The binder covers a patch on a GNAT family acetyltransferase from the Terrabacteria group, where an exposed stretch of helix is flanked by loops carrying both hydrophobic and acidic side chains.

Target sequence: MGNTNIRVATVEDARYIQEIYAPYVLNTAITFEEVVPSVEEFQERIAKTLEAFPYLVLEEEKEIVGYAYAGRFSQRAAFDWSTEVSIYISLEHQRKGFGKLLYTELEKQLLKLGYQNIYACVAVPEVEDEYLTNNSLSYHQYLGFKECGRFENCGCKFNRWYHIVWLQKHAATKIPTDRPKKFKGL

The starting design, a minibinder of 92 residues, meets this patch with its first and third helices.

Starting sequence: SPYGIDAPGTEERIQGLRRYNRQLAANARNAASMSPEEREALKAELRAGLAEVRAAQAKMSKSDTTGSGQTERQQADLAVALIKRLLRKLSQ

Predicted starting complex, target first:
Amino acid sequence: MGNTNIRVATVEDARYIQEIYAPYVLNTAITFEEVVPSVEEFQERIAKTLEAFPYLVLEEEKEIVGYAYAGRFSQRAAFDWSTEVSIYISLEHQRKGFGKLLYTELEKQLLKLGYQNIYACVAVPEVEDEYLTNNSLSYHQYLGFKECGRFENCGCKFNRWYHIVWLQKHAATKIPTDRPKKFKGL
Amino acid sequence: SPYGIDAPGTEERIQGLRRYNRQLAANARNAASMSPEEREALKAELRAGLAEVRAAQAKMSKSDTTGSGQTERQQADLAVALIKRLLRKLSQ
């Protein structure tokens, strides 16, 4: 593995993050977005997330090759200890262990902040096709996520129906004493 | 064009760009293992592809607000970005 570094994203990273995300939007069903968000919208998403949650980029030799971030699982206060995570690795840099590096740091930061339940939302196909395979599901299971819910045929993209699977890692067994802290940086 | 980027129908052009962009990503993953001859051949193909995508962009209406028109523009934008990044990589 080359020289790698994980750091907090800045709004100046938005162009590179958008470039990583664009082929997922345009050519896969890994995301159900159909239009690539603008650079300006990515700037806004990064800034908003960083008000309370980690948004991380992985660099290899000064190139951003992946990003990962967290957000609220849901709006109501009873969900305050639950978080949803998302991770994207450049299609040009797949299968170099970059996803594990990013997720491991993101999980570490979330647990440090006091989050107790970590969720991921993954699109899955009934039958694999040119837009979606079981690779993302299998990769999240490799990272230690386990399926906790399934929504059949809930998204239509490329004139095909896809499922969503909710995956969970870390499930609270004890009543928490404190609310999670806001993310302040690495 | 072998990918149909200049086809008469919008949906056909979108599928052509999608196939081309998939191939560009695959070439980027494999670039480090290419021989010098393979790298020079790919550079020539990329320069021709860039010209083809730019010609297609010039024919697109900026005022077309249909979903297909936006999709075609974004696919072409992606192709330009991928070509430029790959040309840079092959020159190192």
């Amino acid at each position: 593995m080359g020289n790698t570094n994980i750091r907090v994203a800045t709004v100046e990273d938005a162009r590179y993050i958008q470039e990583i995300y664009a082929p997922y939007v345009l050519n896969t069903a890994i995301t159900f977005e159909e239009v690539v968000p603008s650079v300006e919208e990515f700037q806004e998403r990064i800034a908003k997330t960083l008000e309370a949650f980690p948004y991380l980029v992985l660099e290899e030799e000064k190139e951003i090759v992946g990003y990962a971030y967290a957000g609220r699982f849901s709006q109501r206060a009873a969900f305050d200890w639950s978080t949803e995570v998302s991770i994207y690795i450049s299609l040009e840099h797949q299968r170099k262990g970059f996803g594990k590096l990013l997720y491991t740091e993101l999980e570490k930061q979330l647990l440090k902040l006091g989050y107790q339940n970590i969720y991921a939302c993954v699109a899955v196909p009934e039958v694999e096709d040119e837009y979606l395979t079981n690779n993302s599901l299998s990769y999240h299971q490799y990272l230690g996520f386990k399926e906790c819910g399934r929504f059949e045929n809930c998204g239509c993209k490329f004139n095909r129906w896809y499922h969503i699977v909710w995956l969970q890692k870390h499930a609270a067994t004890k009543i928490p004493t404190d609310r999670p802290k806001k993310f302040k940086g690495l | 064009s072998p990918y149909g980027i200049d086809a008469p129908g919008t949906e056909e052009r979108i599928q052509g760009l999608r196939r081309y962009n998939r191939q560009l990503a695959a070439n980027a993953r494999n670039a480090a293992s290419m021989s010098p001859e393979e790298r020079e051949a790919l550079k020539a193909e990329l320069r021709a592809g860039l010209a083809e995508v730019r010609a297609a962009q010039a024919k697109m209406s900026k005022s077309d607000t249909t979903g297909s028109g936006q999709t075609e523009r974004q696919q072409a934008d992606l192709a330009v970005a991928l070509i430029k990044r790959l040309l840079r990589k092959l020159s190192q």

Every structure and binding outcome here is computed, and none has been measured. Each trial makes one or more swaps in the current lead, the best design up to that point.

## Trial 1: R18H

Q: What happens to binding in the R18H variant?

A: It is predicted to go down. On the binder's first helix, Arg18 hydrogen bonds to the target's Asn27 and Leu26 backbone, and lies against target Asn27, Tyr131 and Phe158. Histidine keeps only the Asn27 contacts, probably because it cannot span the site as arginine does. The starting design remains the current lead.

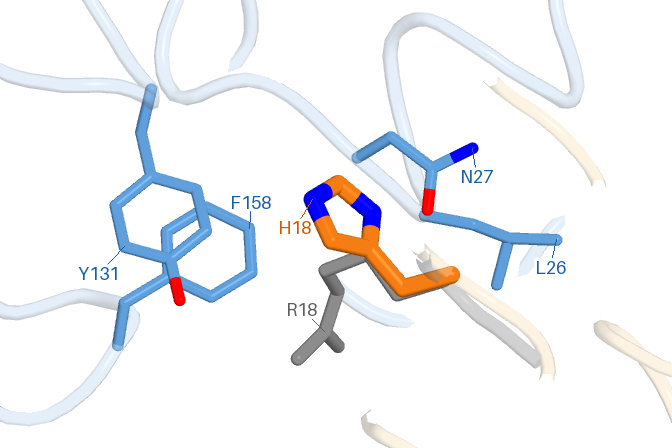
R18H, with the old side chain in gray, the new one in orange, and target Leu26, Asn27, Tyr131 and Phe158 in blue. Only one of the repeated predictions is pictured each time, with dashes for its possible hydrogen bonds; the text counts only contacts that most of the models share.

## Trial 2: L78W

Q: With L78W, is binding to the target tightened or loosened?

A: Greatly loosened, by the look of the prediction. Leu78, on the binder's third helix, rests against Pro23 and Leu26 of the target helix. With tryptophan there, the binder cannot be placed reliably. The ring is hydrophobic but presumably too bulky for this spot, and the swap is dropped.

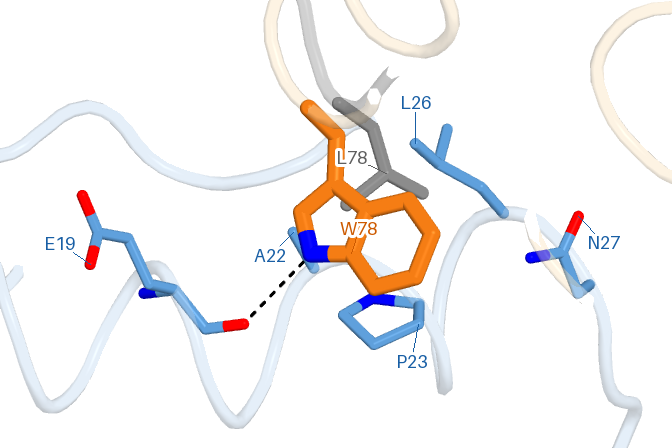
L78W beside target Glu19, Ala22, Pro23, Leu26 and Asn27.

## Trial 3: Q75L+L78D

Q: Does Q75L+L78D gain or lose affinity compared with the current lead?

A: It loses a great deal of predicted affinity, and no dependable complex emerges. Binder Gln75 normally hydrogen bonds to the target's Asn27 and Leu26 backbone, which a leucine side chain cannot do. Aspartate at binder position 78 would bring a charge to a hydrophobic surface. Either could be responsible, and neither is kept.

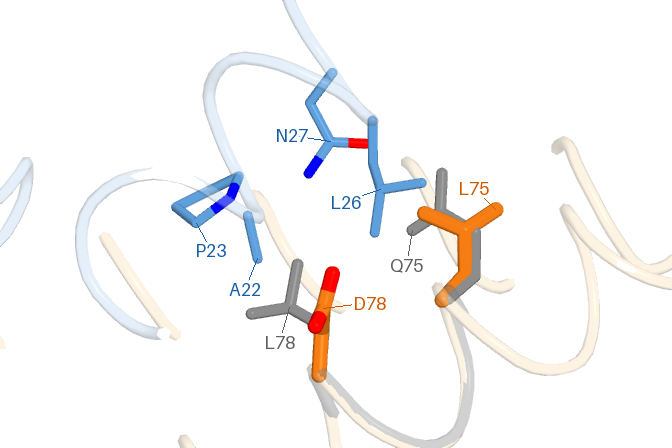
Q75L+L78D laid onto the earlier design's pose, with target Ala22, Pro23, Leu26 and Asn27.

## Trial 4: A28I+L78G

Q: What happens to binding with A28I+L78G?

A: It is predicted to fall sharply, leaving the binder's placement uncertain. Isoleucine adds bulk where binder Ala28 meets target Glu92. Glycine removes the side chain covering target Pro23 and Leu26 and tends to destabilize helices. That makes L78G the likelier cause, though the pair cannot be separated. Both are dropped.

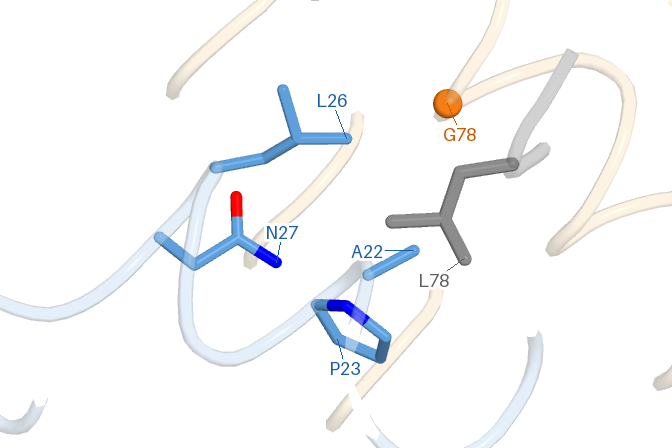
L78G near target Ala22, Pro23, Leu26 and Asn27.

## Trial 5: Q15V+R22F

Q: Does Q15V+R22F tighten or loosen binding?

A: It loosens it, according to the prediction. On the binder's first helix, Gln15 grazes target Tyr131 and Arg22 grazes target Glu130. The new valine finds no lasting contact, while the phenylalanine leans on target Asn27. Polar side chains may suit this edge better, and the current lead keeps them.

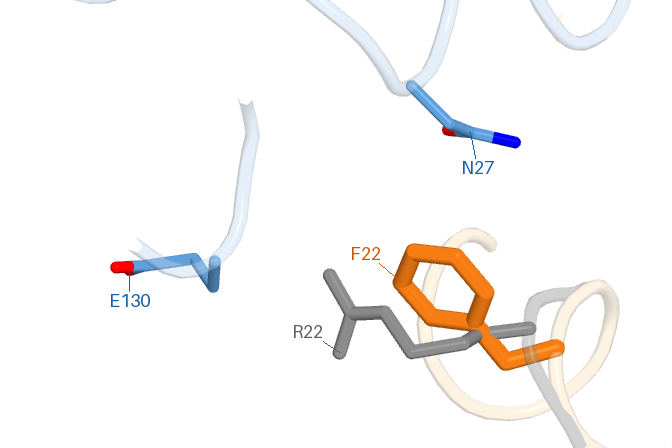
R22F with target Asn27 and Glu130.

## Trial 6: R29N+L78K

Q: Is affinity gained or lost with R29N+L78K?

A: Predicted affinity is lost, by a wide margin, and there is no trustworthy bound structure. Binder Arg29 normally lies along target Leu91 and Glu92 and hydrogen bonds to the Leu91 backbone, which asparagine may be too short to reach. Lysine would put a charge against target Pro23 and Leu26. Both swaps may contribute, and both are discarded.

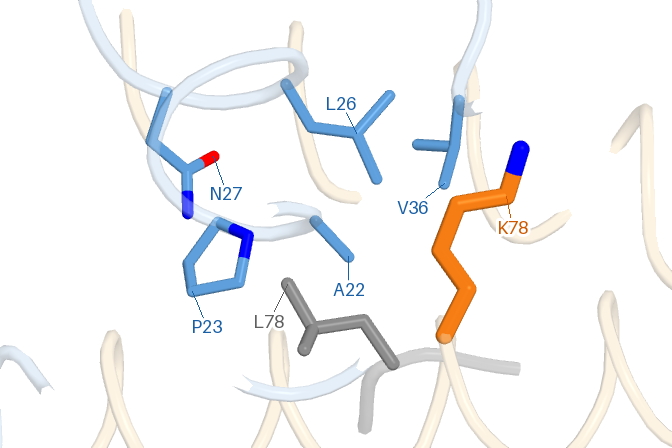
L78K among target Ala22, Pro23, Leu26, Asn27 and Val36.

## Trial 7: A81L+R85K

Q: What happens to binding in the A81L+R85K variant?

A: It is predicted to stay roughly put. On the binder's third helix, Leu81 reaches target Glu19, where alanine has no steady contact. Binder Arg85 forms salt bridges with target Glu19 and Glu92, but lysine keeps only the latter. Binder Arg29 also loses its hydrogen bond to the target backbone. Gains and losses may cancel, and the current lead is unchanged.

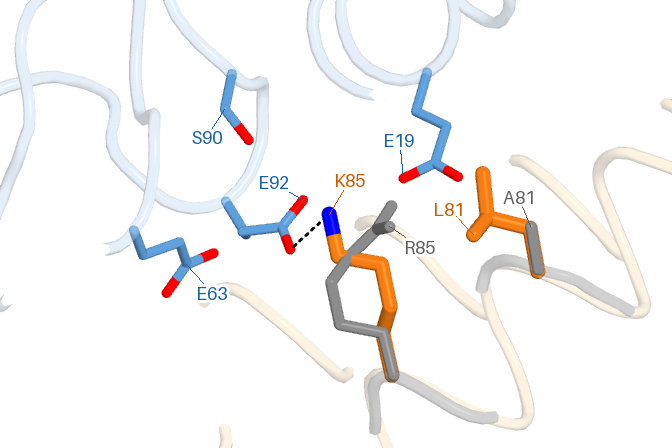
A81L+R85K with target Glu19, Glu63, Ser90 and Glu92.

## Trial 8: R18K

Q: With R18K, is binding tightened or loosened?

A: Much loosened in the prediction, which gives the binder no settled position. Lysine preserves the charge of binder Arg18 but lacks its flat guanidinium group, well suited to hydrogen bonding around target Leu26 and Asn27 while lying against aromatic rings. Since histidine also falls short, reach and hydrogen bond geometry seem to matter together. Arginine stays.

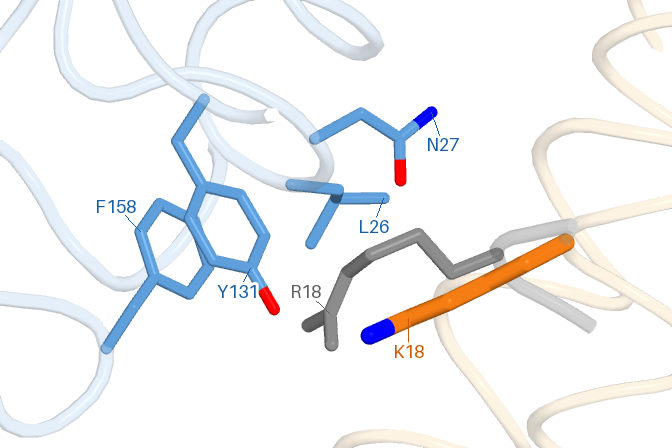
R18K beside target Leu26, Asn27, Tyr131 and Phe158.

## Trial 9: A28Y+A81L

Q: Does A28Y+A81L gain or lose affinity?

A: It gains predicted affinity. Binder Tyr28 keeps alanine's contact with target Glu92 and extends to target His93. Binder Leu81 again meets target Glu19, and binder Leu82 now settles against target Glu92. The larger side chains plausibly cover surface that alanine leaves open, though neither swap is tested alone. This variant becomes the current lead.

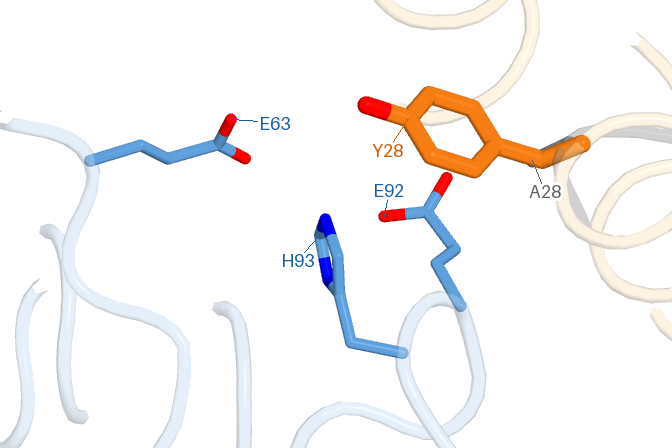
A28Y with target Glu63, Glu92 and His93.

## Trial 10: L78S+L82E

Q: What becomes of binding with L78S+L82E?

A: It is expected to drop steeply, and the modelled complex is unreliable. Serine is small and polar, a poor substitute for binder Leu78 on target Pro23 and Leu26. Glutamate in place of binder Leu82 could also repel target Glu92. Neither swap is carried forward.

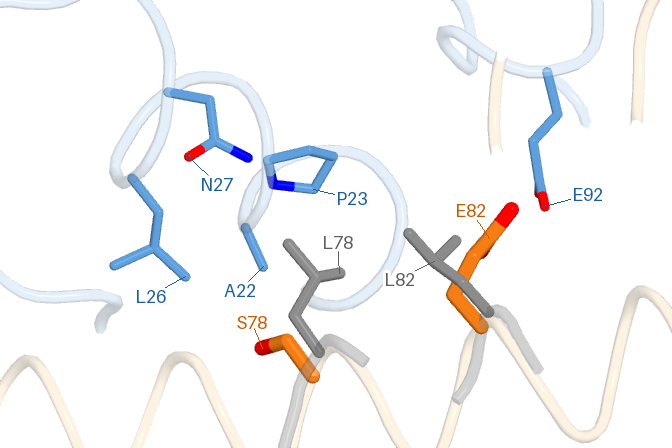
L78S+L82E laid onto the earlier design's pose, with target Pro23, Leu26, Asn27 and Glu92.

## Trial 11: Y28M+T65S

Q: Is binding tighter or looser with Y28M+T65S?

A: Looser, as computed. Methionine at binder position 28 still touches target Glu92 but misses His93. Binder Arg18 stops packing against target Asn27, and binder Arg22 loses hydrogen bonds to the backbones of target Asn27 and Glu130. Position 65, in a binder loop, makes no steady target contact either way, so losing the ring is the more plausible cause. The current lead stands.

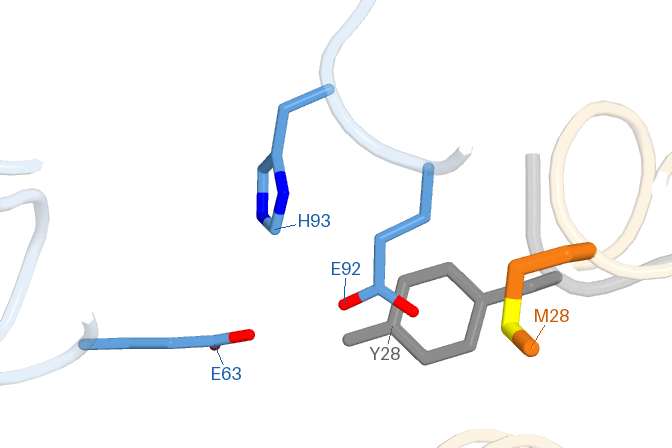
Y28M near target Glu63, Glu92 and His93.

## Trial 12: Q75S

Q: Does Q75S gain or lose affinity against the current lead?

A: It gains affinity in the prediction. Serine gives up glutamine's hydrogen bonds to target Leu26 and Asn27 and only brushes Leu26. Elsewhere, binder Gln15 gains a hydrogen bond to target Tyr131. Binder Arg18 trades its hydrogen bond to target Asn27 for one made through its own backbone and leaves target Tyr131, while binder Arg22 loses its bond to the target's Asn27 backbone.

These mixed changes do not clearly explain the gain, although a smaller side chain may let the helices settle differently. Q75S joins the current lead.

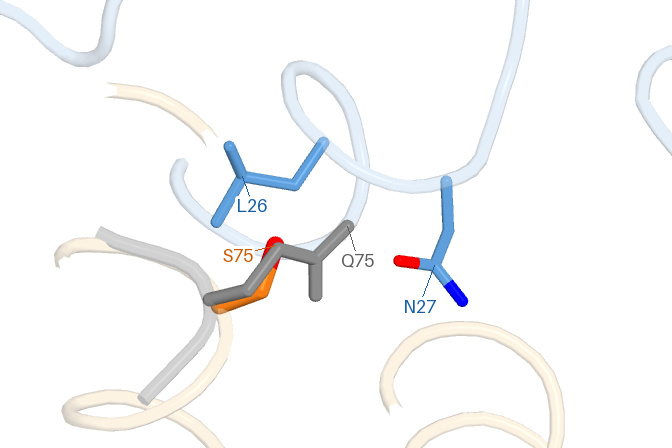
Q75S beside target Leu26 and Asn27.

## Trial 13: A25H+R29T

Q: What happens to binding in the A25H+R29T variant?

A: It is predicted to go down. Binder Ala25 touches target Leu91, and histidine adds target Pro23 and Glu92. However, threonine loses binder Arg29's hydrogen bond to the target's Leu91 backbone and its contact with target Glu92. Binder Tyr28 also slips off target His93. The losses seem to outweigh the added packing, and the pair is dropped.

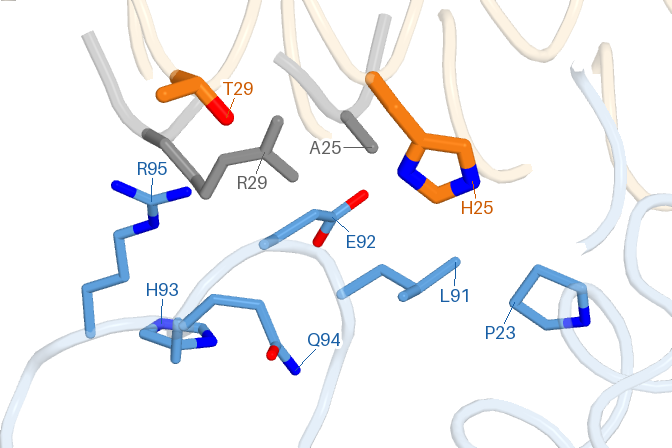
A25H+R29T with target Pro23 and the stretch from Leu91 to Arg95.

## Trial 14: A25I

Q: With A25I, is binding tightened or loosened?

A: Tightened, by the look of the model. Binder Ile25 keeps alanine's contact with target Leu91 and also reaches target Glu92, probably filling spare room beside that loop. Some extra bulk evidently fits here, so the previous trial may reflect histidine's shape or the loss of binder Arg29. The current lead takes on A25I.

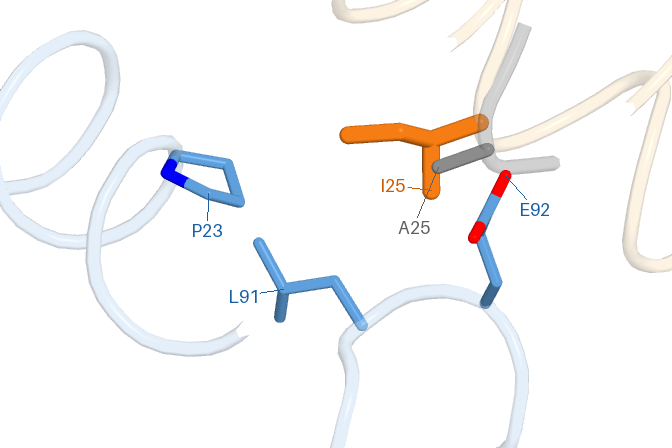
A25I with target Pro23, Leu91 and Glu92.

## Trial 15: G67K+T71I

Q: Is affinity gained or lost with G67K+T71I?

A: Predicted affinity is gained. On the binder's third helix, Gly67 has no steady partner, whereas lysine lies against target Glu34 and forms a salt bridge with it. Binder Ile71, like the threonine before it, only skims target Leu26 and Glu34, and adds a light touch on target Val35. The salt bridge is an appealing explanation, but its effect is not isolated. Both swaps enter the current lead.

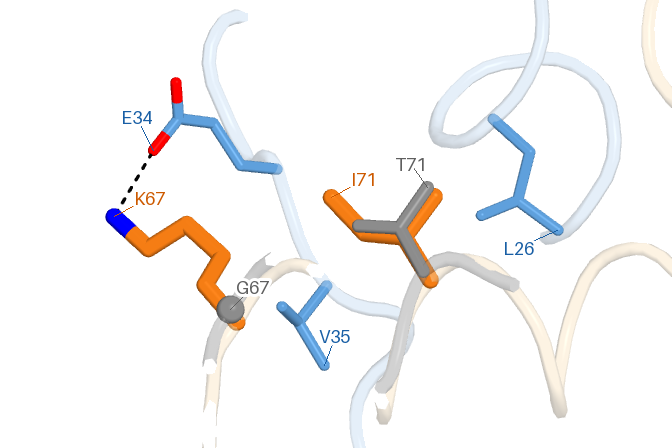
G67K+T71I near target Leu26, Glu34 and Val35.

## Trial 16: Q74N+S75R

Q: What does Q74N+S75R do to binding?

A: Predicted binding goes far down. Binder Gln74 touches target Leu26 and Val36 and hydrogen bonds to the Val36 backbone, while the shorter asparagine keeps only the Leu26 contact. New salt bridges join binder Arg75 to target Glu130 and binder Arg85 to target Glu63, yet binder Gln15 and Arg18 lose their hydrogen bonds to the target. Charge pairs apparently cannot make up for the disturbed network. Neither swap is kept.

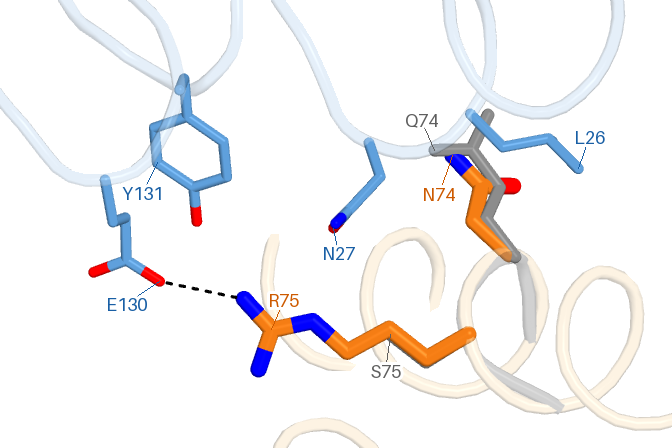
Q74N+S75R, with the old binder laid onto the new pose, beside target Leu26, Asn27, Glu130 and Tyr131.

## Trial 17: I71Q+L78P

Q: Does I71Q+L78P tighten or loosen binding?

A: It is predicted to loosen it greatly, with no convincing bound arrangement. Binder Ile71 makes only glancing contacts, whereas binder Leu78 sits on target Pro23 and Leu26. Proline would alter that fit and could kink the third helix, making it the stronger suspect. Both swaps are discarded.

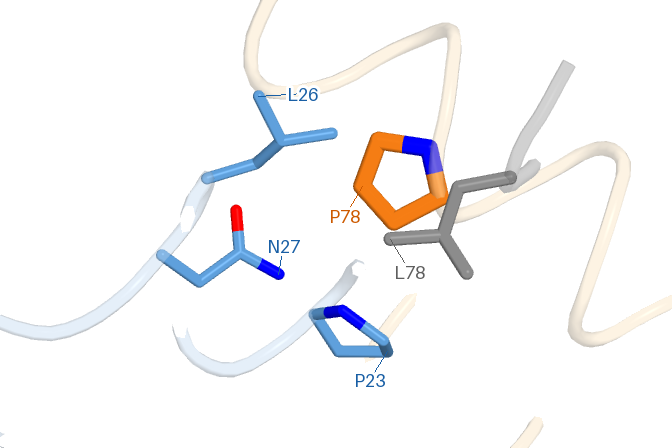
L78P with target Pro23, Leu26 and Asn27.

## The resulting design

The best design overall is the variant from trial 15, which carries A25I+A28Y+G67K+T71I+Q75S+A81L. It is predicted to bind far better than the starting design, and its interface is modelled with confidence.

Final sequence: SPYGIDAPGTEERIQGLRRYNRQLIANYRNAASMSPEEREALKAELRAGLAEVRAAQAKMSKSDTTKSGQIERQSADLAVLLIKRLLRKLSQ

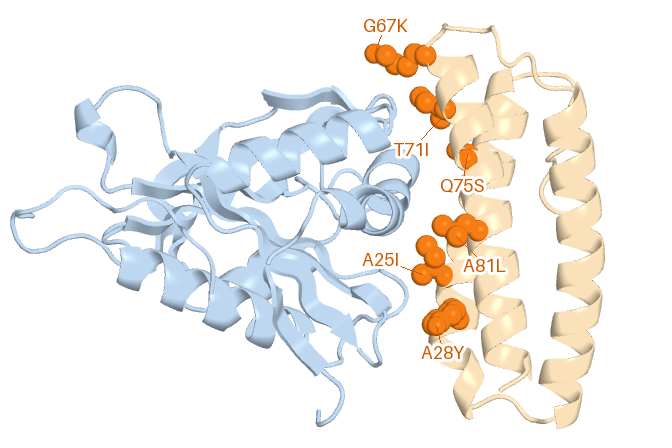
The whole final complex, with the target in pale blue, the binder in pale orange and the side chains that differ from the start as orange spheres.

## What this target wants from a binder

At the center, the predictions favor leucine at binder position 78, against target Pro23 and Leu26, and arginine at binder position 18, beside target Leu26, Asn27 and Phe158. They also favor long polar side chains that reach the target backbone, as binder Gln74 does at target Val36 and binder Arg29 at target Leu91, though neither is tested alone. At binder position 75, a small serine is preferred to glutamine.

Around that center, the favored designs add hydrophobic or aromatic packing, with binder Ile25 on target Leu91, binder Tyr28 on target Glu92 and His93, and binder Leu81 and Leu82 on target Glu19 and Glu92, respectively. They meet the acidic residues with positive charge, pairing binder Lys67 with target Glu34 and binder Arg85 with target Glu19 and Glu92. Of these, only Ile25 is supported by a single swap.

The predictions argue against replacing binder Arg18, even with lysine, and against trading backbone hydrogen bonds for extra salt bridges. Most consistently, they disfavor losing binder Leu78: every variant with a bulky, charged, small or helix-breaking residue there, alone or alongside another swap, is predicted to bind far worse.